Student: A proline sits just ahead of a run of glycines in one loop of our target, a bacterial O-acetyl-ADP-ribose deacetylase.
The target reads: MFHIVKGDITQCPVDGIVNAANPSLLGGGGVDGAIHKAAGPGLLEECKKLAGCPTGQARITDGYQLKAKKVIHTVGPIYQDGLHREADLLRSAYQSSLELAREYGLKTLAFPLISGGVYGYPLQECMAIAIENLQAAEKDFQDIYLVLFTEDLKEMALRIQKDGEER
The starting 71-residue minibinder reads: QTPYQRMVEFAVRLHDAFGDDPFYDQAEALAWRLFDKHGGGISRADLHRRLRAFFKEHGMDAEALDRIFRQ

In silico complex, binder last:
């Protein structure tokens, strides 16, 4: 079942949470920083051994001190003008993450809005891509959550989902 | 050692020096965008020049950045 919720992804008691990472995988601000803080220092140590992750790909680590069992680190595109394959790369980030989740037998997942923060993807467009990819995968998992930081983002997501169902 | 591996090692040094900076994500993102745009072949001097301009624009320590490029 696919769910759109407002919440803190670091507190989700799921098999896997998805981290919107930088290509170095070394943590940063936003969701990435919050995940590293909640997981404790072991997460950074494992990420260092991975030696990065290209845009559109994903890597999996343990969850350490998180409630989640695993973290899937994925790298979405930095938005420029939409003419640099940004939509394809963003879809690839979702699909790479979902494929790792299938490979590792994860049944419950929580996703942030990839590229919608400091990477500058227009919010309506990246939200639509998130909903399209996660909803299409819902039958492969017990639960998939799109976890949004603010009520305004949740309301936008619900509107976009409703509009997509009417088309 | 591949150009991609050198870029990851550079990002490690950038993170060690600036990982707590509020503009760190944008700085790393810019570095990777420049790397990808030039097919992995951006010159060290061009990368340094572009990142240094970003650092000055956002009040980051450009002298510390210069030290990373001297290594």
């Amino acid at each position: 079942m696919f769910h759109i919720v407002k919440g803190d992804i670091t507190q989700c008691p799921v098999d896997g949470i998805v981290n919107a990472a930088n290509p170095s995988l070394l943590g940063g601000g936003g969701v990435d920083g919050a995940i590293h803080k909640a997981a404790g220092p072991g997460l950074l140590e494992e990420c260092k051994k991975l030696a990065g992750c290209p845009t559109g790909q994903a890597r999996i680590t343990d969850g350490y001190q998180l409630k989640a069992k695993k973290v899937i680190h994925t790298v979405g595109p930095i938005y420029q003008d939409g003419l640099h394959r940004e939509a394809d790369l963003l879809r690839s980030a979702y699909q790479s993450s979902l494929e790792l989740a299938r490979e590792y037998g994860l049944k419950t997942l929580a996703f942030p809005l990839i590229s919608g923060g400091v990477y500058g993807y227009p919010l309506q467009e990246c939200m639509a891509i998130a909903i399209e990819n996660l909803q299409a995968a819902e039958k492969d998992f017990q639960d998939i959550y799109l976890v949004l930081f603010t009520e305004d983002l949740k309301e936008m997501a619900l509107r976009i989902q409703k509009d997509g169902e009417e088309r | 050692q591949t150009p991609y591996q050198r870029m990851v090692e550079f990002a490690v040094r950038l993170h060690d020096a600036f990982g707590d900076d509020p503009f760190y994500d944008q700085a790393e993102a810019l570095a990777w965008r420049l790397f990808d745009k030039h097919g992995g072949g951006i010159s060290r001097a061009d990368l340094h020049r572009r990142l240094r301009a970003f650092f000055k624009e956002h009040g980051m320590d450009a002298e510390a950045l210069d030290r990373i490029f001297r290594q």
How do they meet?

Tutor: That proline is the target's Pro23, and the binder's Trp32 rests against it. The binder's first two helices lie across this loop and its neighbours. All structures and binding outcomes here are computed, and none is backed by experiment. Each variant carries mutations in the binder and is compared with the incumbent, the best design so far.

Student: Is Q26D predicted to help or harm binding?

Tutor: Harm. The binder's Gln26, in helix 2, lies against the target's Val118, and with aspartate no reliable bound arrangement emerges. A short, charged side chain may suit that greasy neighbour poorly.

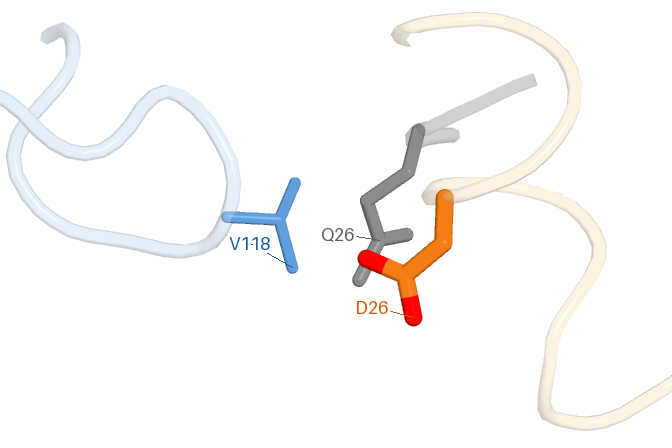
Q26D near the target's Val118, with the old side chain gray, the new one orange and target residues blue. Only one of the repeated predictions is pictured each time, with dashes for its possible hydrogen bonds; only those that persist from model to model count as bonds in the text.

Student: Is A29N predicted to be the better binder?

Tutor: No, comparable, so the start stays. Ala29 in helix 2 meets the target's Ile78 and Tyr119. Asparagine keeps only Ile78, and the binder's Gln26 leaves Val118, at no apparent cost.

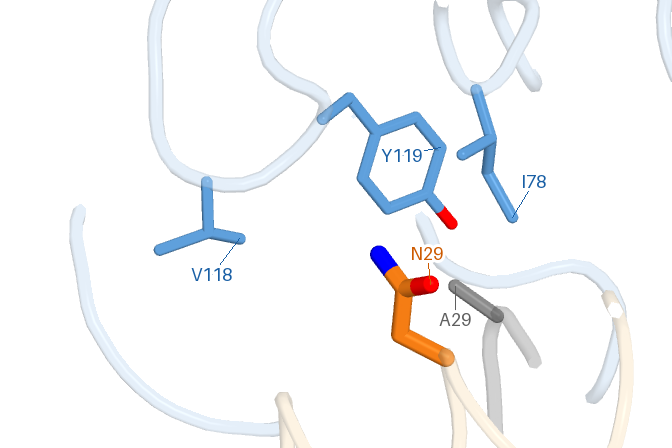
A29N beside the target's Ile78, Val118 and Tyr119.

Student: Is W32L expected to increase affinity?

Tutor: No, a decrease is expected. Trp32 in helix 2 covers the target's Pro23, whereas the leucine variant cannot be placed with confidence. Proline rings sit well on aromatic faces, which leucine lacks.

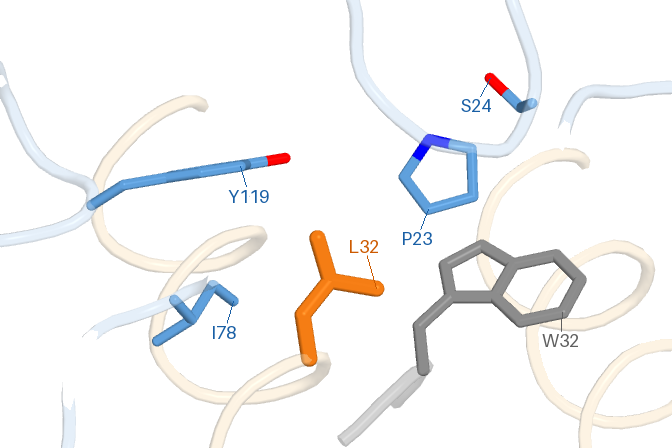
W32L with the target's Pro23, Ser24, Ile78 and Tyr119.

Student: Could you tell me whether Y4F/E28Q improves predicted affinity?

Tutor: It does, and becomes the incumbent. In helix 1, Phe4 gives up tyrosine's hydrogen bond to the target's Cys53 backbone but nestles against Pro23, Gly52, Cys53 and Pro54. In helix 2, Gln28 trades glutamate's hydrogen bonds to the target's Ser24 for one to Asn22. The binder's Trp32 gains Ser24, while its Asp25, Gln26 and Ala29 lose their links to Asn22, Val118 and Tyr119 respectively. Neither mutation can claim the credit alone.

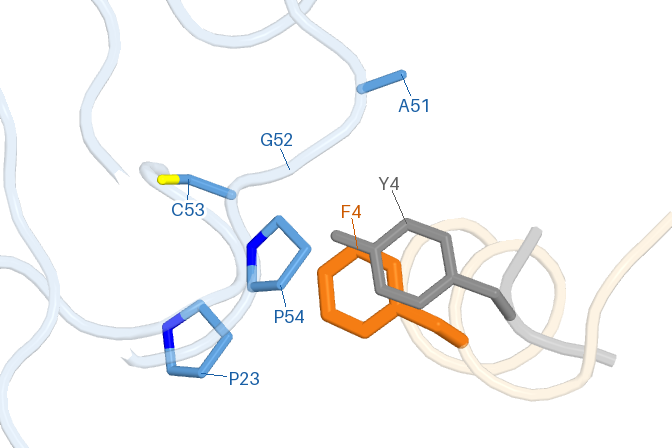
Y4F among the target's Pro23, Ala51, Gly52, Cys53 and Pro54.

Student: Any predicted binding penalty from F4W?

Tutor: Yes, a penalty. Tryptophan keeps the target's Gly52, Cys53 and Pro54 but loses Pro23, and the binder's Val8 comes off Gly52. The larger ring probably fits less snugly.

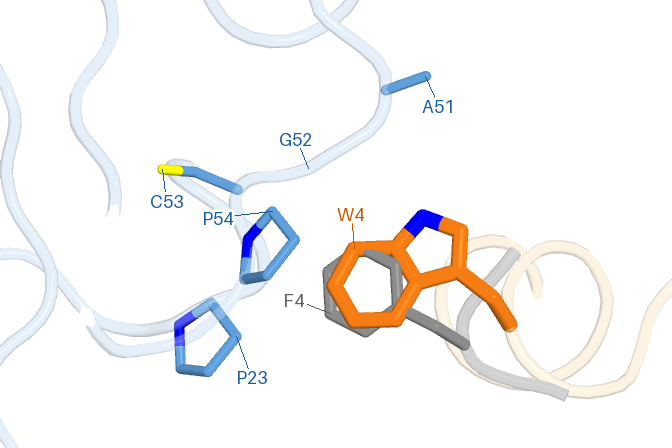
F4W amid the target's Pro23, Gly52, Cys53 and Pro54.

Student: True or false: V8Y is predicted to bind less tightly than the incumbent.

Tutor: False, more tightly, and it is carried forward. Val8 in helix 1 reaches only the target's Ala51 and Gly52. Tyrosine keeps both, adds Ser24 and hydrogen-bonds to the Lys48 backbone. Its length and hydroxyl seem to bridge what valine cannot.

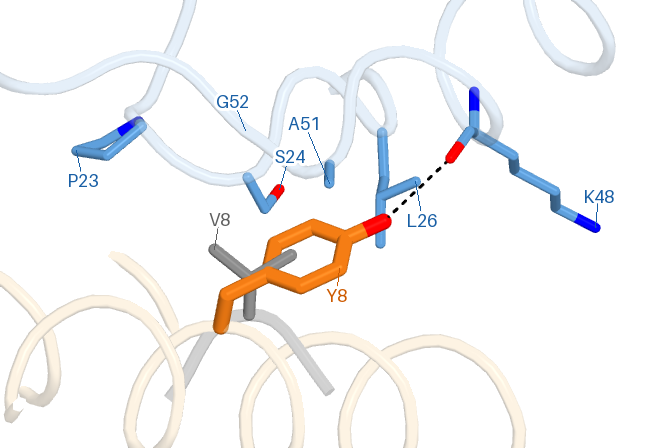
V8Y with the target's Ser24, Lys48, Ala51 and Gly52.

Student: Does P3A help or harm predicted binding?

Tutor: Neither, really, and it is not kept. At this spot early in helix 1, neither proline nor alanine has lasting contact with the target.

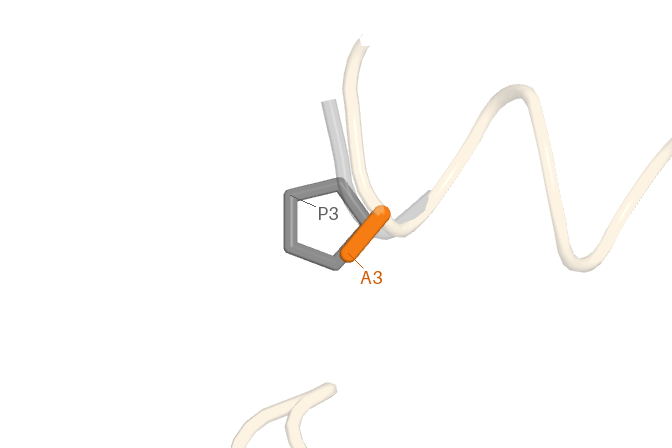
P3A, with no target residue near enough to draw.

Student: Is L14F/A29N predicted to be the better binder?

Tutor: Yes, far better, and it takes over. Position 14 in helix 1 stays off the target with either side chain. Asn29 grazes the target's Ile78, Val118 and Tyr119, where alanine grazed only Ile78. The binder's Gln28 shows its hydrogen bond to Asn22 again and adds one to the Gly27 backbone. An indirect adjustment of the helices is plausible, but the contacts do not reveal which mutation matters, and A29N alone was neutral in the starting design.

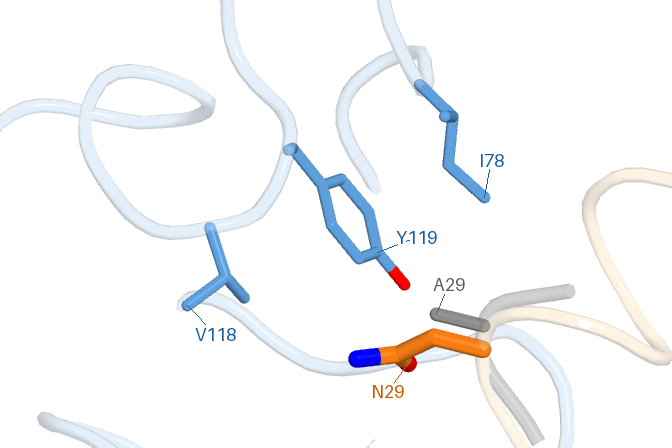
A29N next to the target's Ile78, Val118 and Tyr119.

Student: Is F4M/A11T expected to increase affinity?

Tutor: No, a large decrease is expected, with no dependable docking. Methionine removes the ring lying between the target's Pro23 and Pro54. Threonine, less at home in helices, replaces helix 1's Ala11, which brushes the target's Ser24 and Leu26. Either could be responsible.

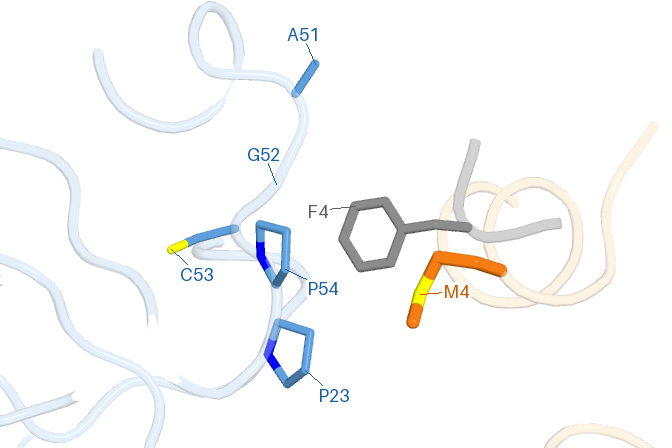
F4M near the target's Pro23, Gly52, Cys53 and Pro54.

Student: Does A11T/V12F improve modelled affinity?

Tutor: No, it drops sharply, and the placement is again uncertain. The binder's Ala11 and Val12 both skim the target's Leu26, so bulkier shapes might crowd it. Threonine is common to this variant and the previous one, which makes it a suspect without proving anything.

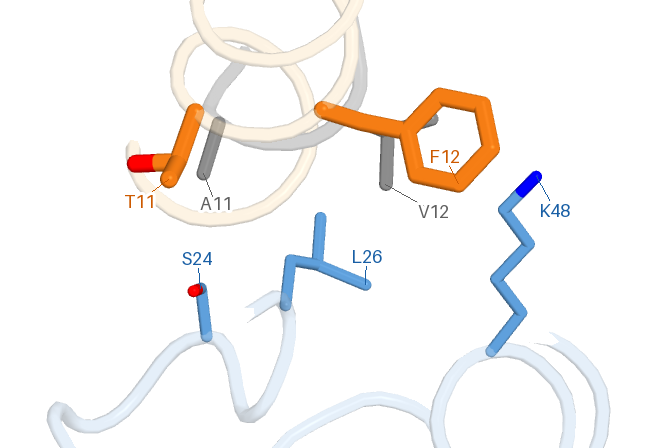
A11T/V12F facing the target's Ser24, Leu26 and Lys48.

Student: Any predicted penalty from Y8T/H15Y?

Tutor: Yes. Thr8 only grazes the target's Pro23, Ala51 and Gly52, losing the Lys48 hydrogen bond. Further along helix 1, Tyr15 contacts the target's Leu26 and Leu44 but lacks histidine's hydrogen bond to the Leu26 backbone. The binder's Gln28 gains packing against Asn22 but lets go of Gly27. The lost backbone bonds may together explain the decline.

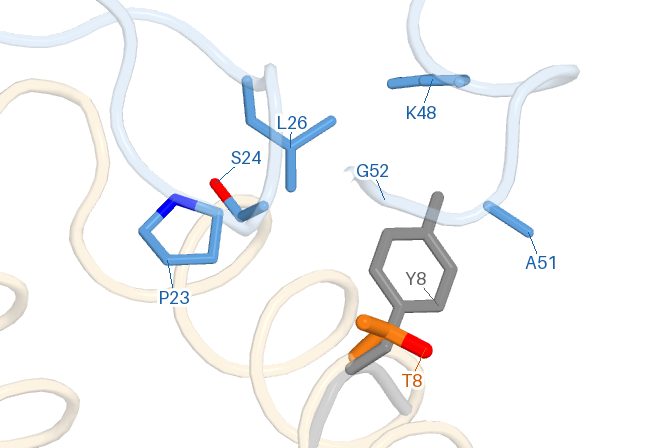
Y8T with the target's Pro23, Lys48, Ala51 and Gly52.

Student: True or false: Q28K/R33Q is expected to bind less tightly.

Tutor: True, much less. Lys28 merely brushes the target's Gly27 and Gly28, without glutamine's hydrogen bonds, and the binder's Asp25 comes away from Gly28. Gln33 in helix 2 meets the target's Ile78 as arginine does. That points toward position 28, though the mutations are not separated.

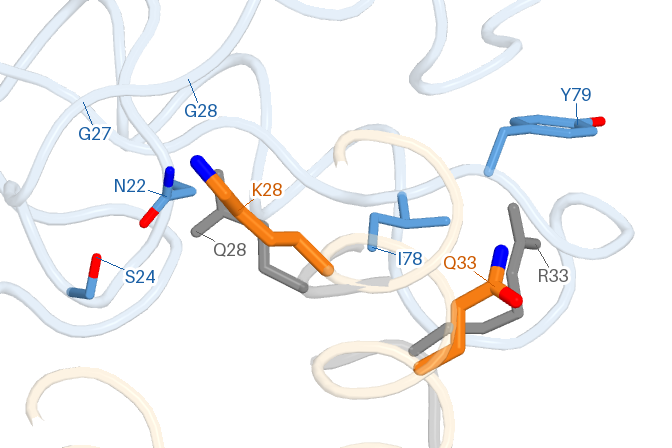
Q28K/R33Q with the target's Asn22, Gly27, Gly28 and Ile78.

Student: Is F4N/Y8A predicted to help or harm?

Tutor: Harm, severely, and no convincing complex forms. Both rings that cover the target's surface around Gly52 are gone, and such small replacements presumably leave it bare.

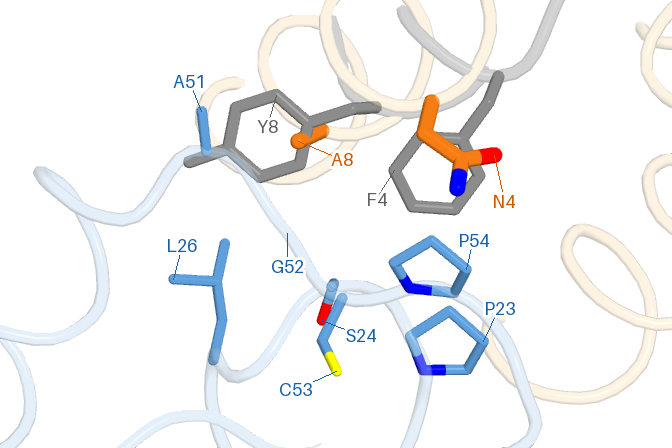
F4N/Y8A opposite the target's Pro23, Ser24, Gly52 and Pro54.

Student: Is Y8R/A11D predicted to be the better binder?

Tutor: No, far worse, with no trustworthy position on the target. Arginine replaces the ring lying on the target's Ala51 and Gly52, and aspartate brings a charge near its Leu26. Burying either charge could be costly.

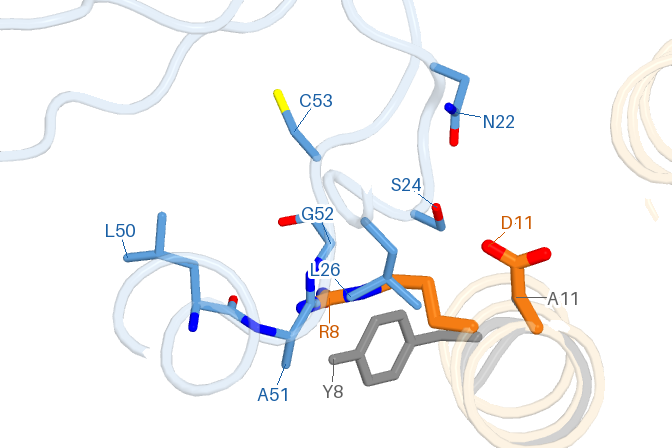
Y8R/A11D laid onto the earlier design's pose, near the target's Ser24, Leu26, Ala51 and Gly52.

Student: Is A11M/I68V expected to increase affinity?

Tutor: No change is expected, so the incumbent stays. Met11 brushes the target's Ser24 and Leu26 just as alanine does, and position 68 in helix 4 is off the interface either way. Size alone, then, seems not to be the issue at position 11; branching or polarity might be.

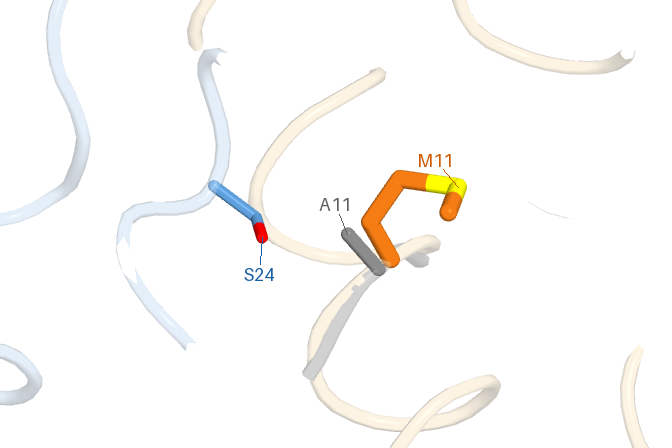
A11M beside the target's Ser24.

Student: Does F4Y/R33H improve predicted affinity?

Tutor: No, it drops steeply. Tyr4 hydrogen-bonds to the target's Pro23 and Cys53 backbones, but of phenylalanine's packing it keeps only Gly52. His33 adds the target's Gln80 to Ile78. The binder's Val12 and Asp25 settle against Leu26 and Gly29, yet its Gln28 loses its hydrogen bonds and simply leans on Asn22. The new contacts apparently fail to compensate.

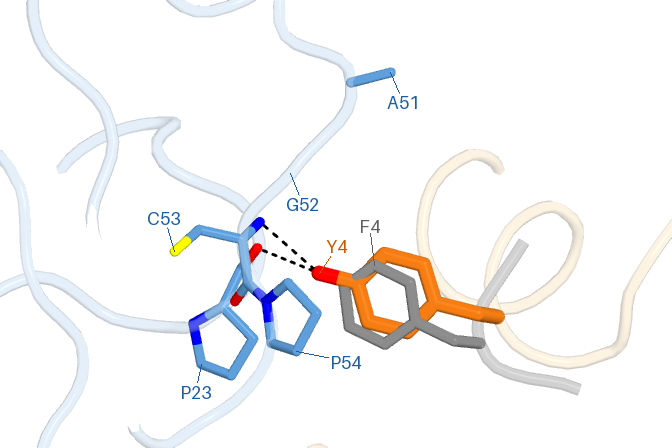
F4Y among the target's Pro23, Gly52, Cys53 and Pro54.

Student: Any predicted penalty from N29E/R33L?

Tutor: Yes, a large one. Glu29 presses on the target's Ile78 and Val118, which asparagine only grazes, and Leu33 adds Gln80 to Ile78. The binder's Val12 closes on Leu26, but its Gln28 again exchanges hydrogen bonds for mere contact with Asn22. That loss, or a charge against nonpolar residues, may be the cause.

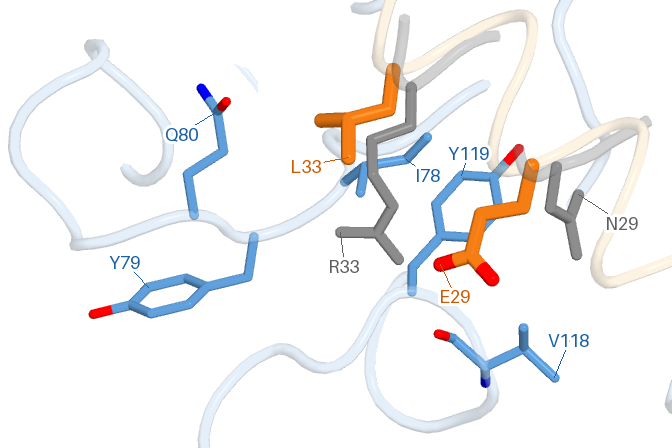
N29E/R33L with the target's Ile78, Gln80, Val118 and Tyr119.

Student: Which design comes out on top?

Tutor: The one carrying Y4F/V8Y/L14F/E28Q/A29N, predicted to bind far better than the start, with a confidently modelled interface.
Its sequence is: QTPFQRMYEFAVRFHDAFGDDPFYDQAQNLAWRLFDKHGGGISRADLHRRLRAFFKEHGMDAEALDRIFRQ

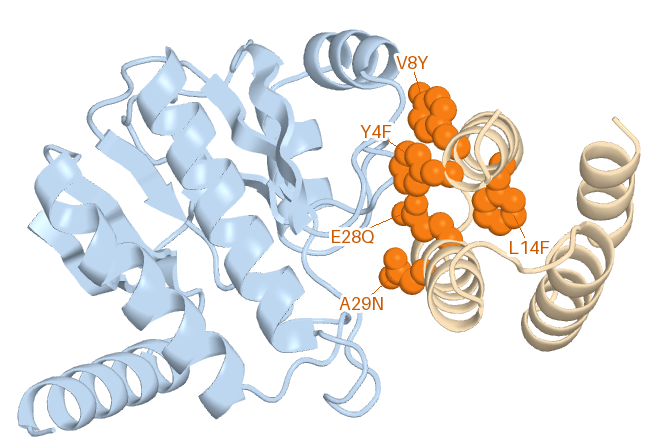
The whole final complex, with the target pale blue, the binder pale orange and side chains that differ from the start as orange spheres.

Student: What does this target want from a binder?

Tutor: The predictions favor aromatic rings against its proline and glycine loops: the binder's Phe4 between Pro23 and Pro54, Tyr8 across Ala51 and Gly52 and bonded to the Lys48 backbone, and Trp32 on Pro23 and Ser24. They also favor well-placed hydrogen bonds, from the binder's His15 to the Leu26 backbone, Asp25 to the Gly29 backbone, and Gln28 to Asn22 and the Gly27 backbone. The binder's Arg33 lies on Ile78, and its Phe14 and Asn29 are best retained together.

They disfavor tryptophan at binder position 4, aspartate at 26 and leucine at 32. Paired mutations also caution against removing the rings at 4 and 8, putting threonine or aspartate at 11, or replacing Arg33. Above all among the polar contacts, they warn against gaining packing at the expense of Gln28's hydrogen bonds.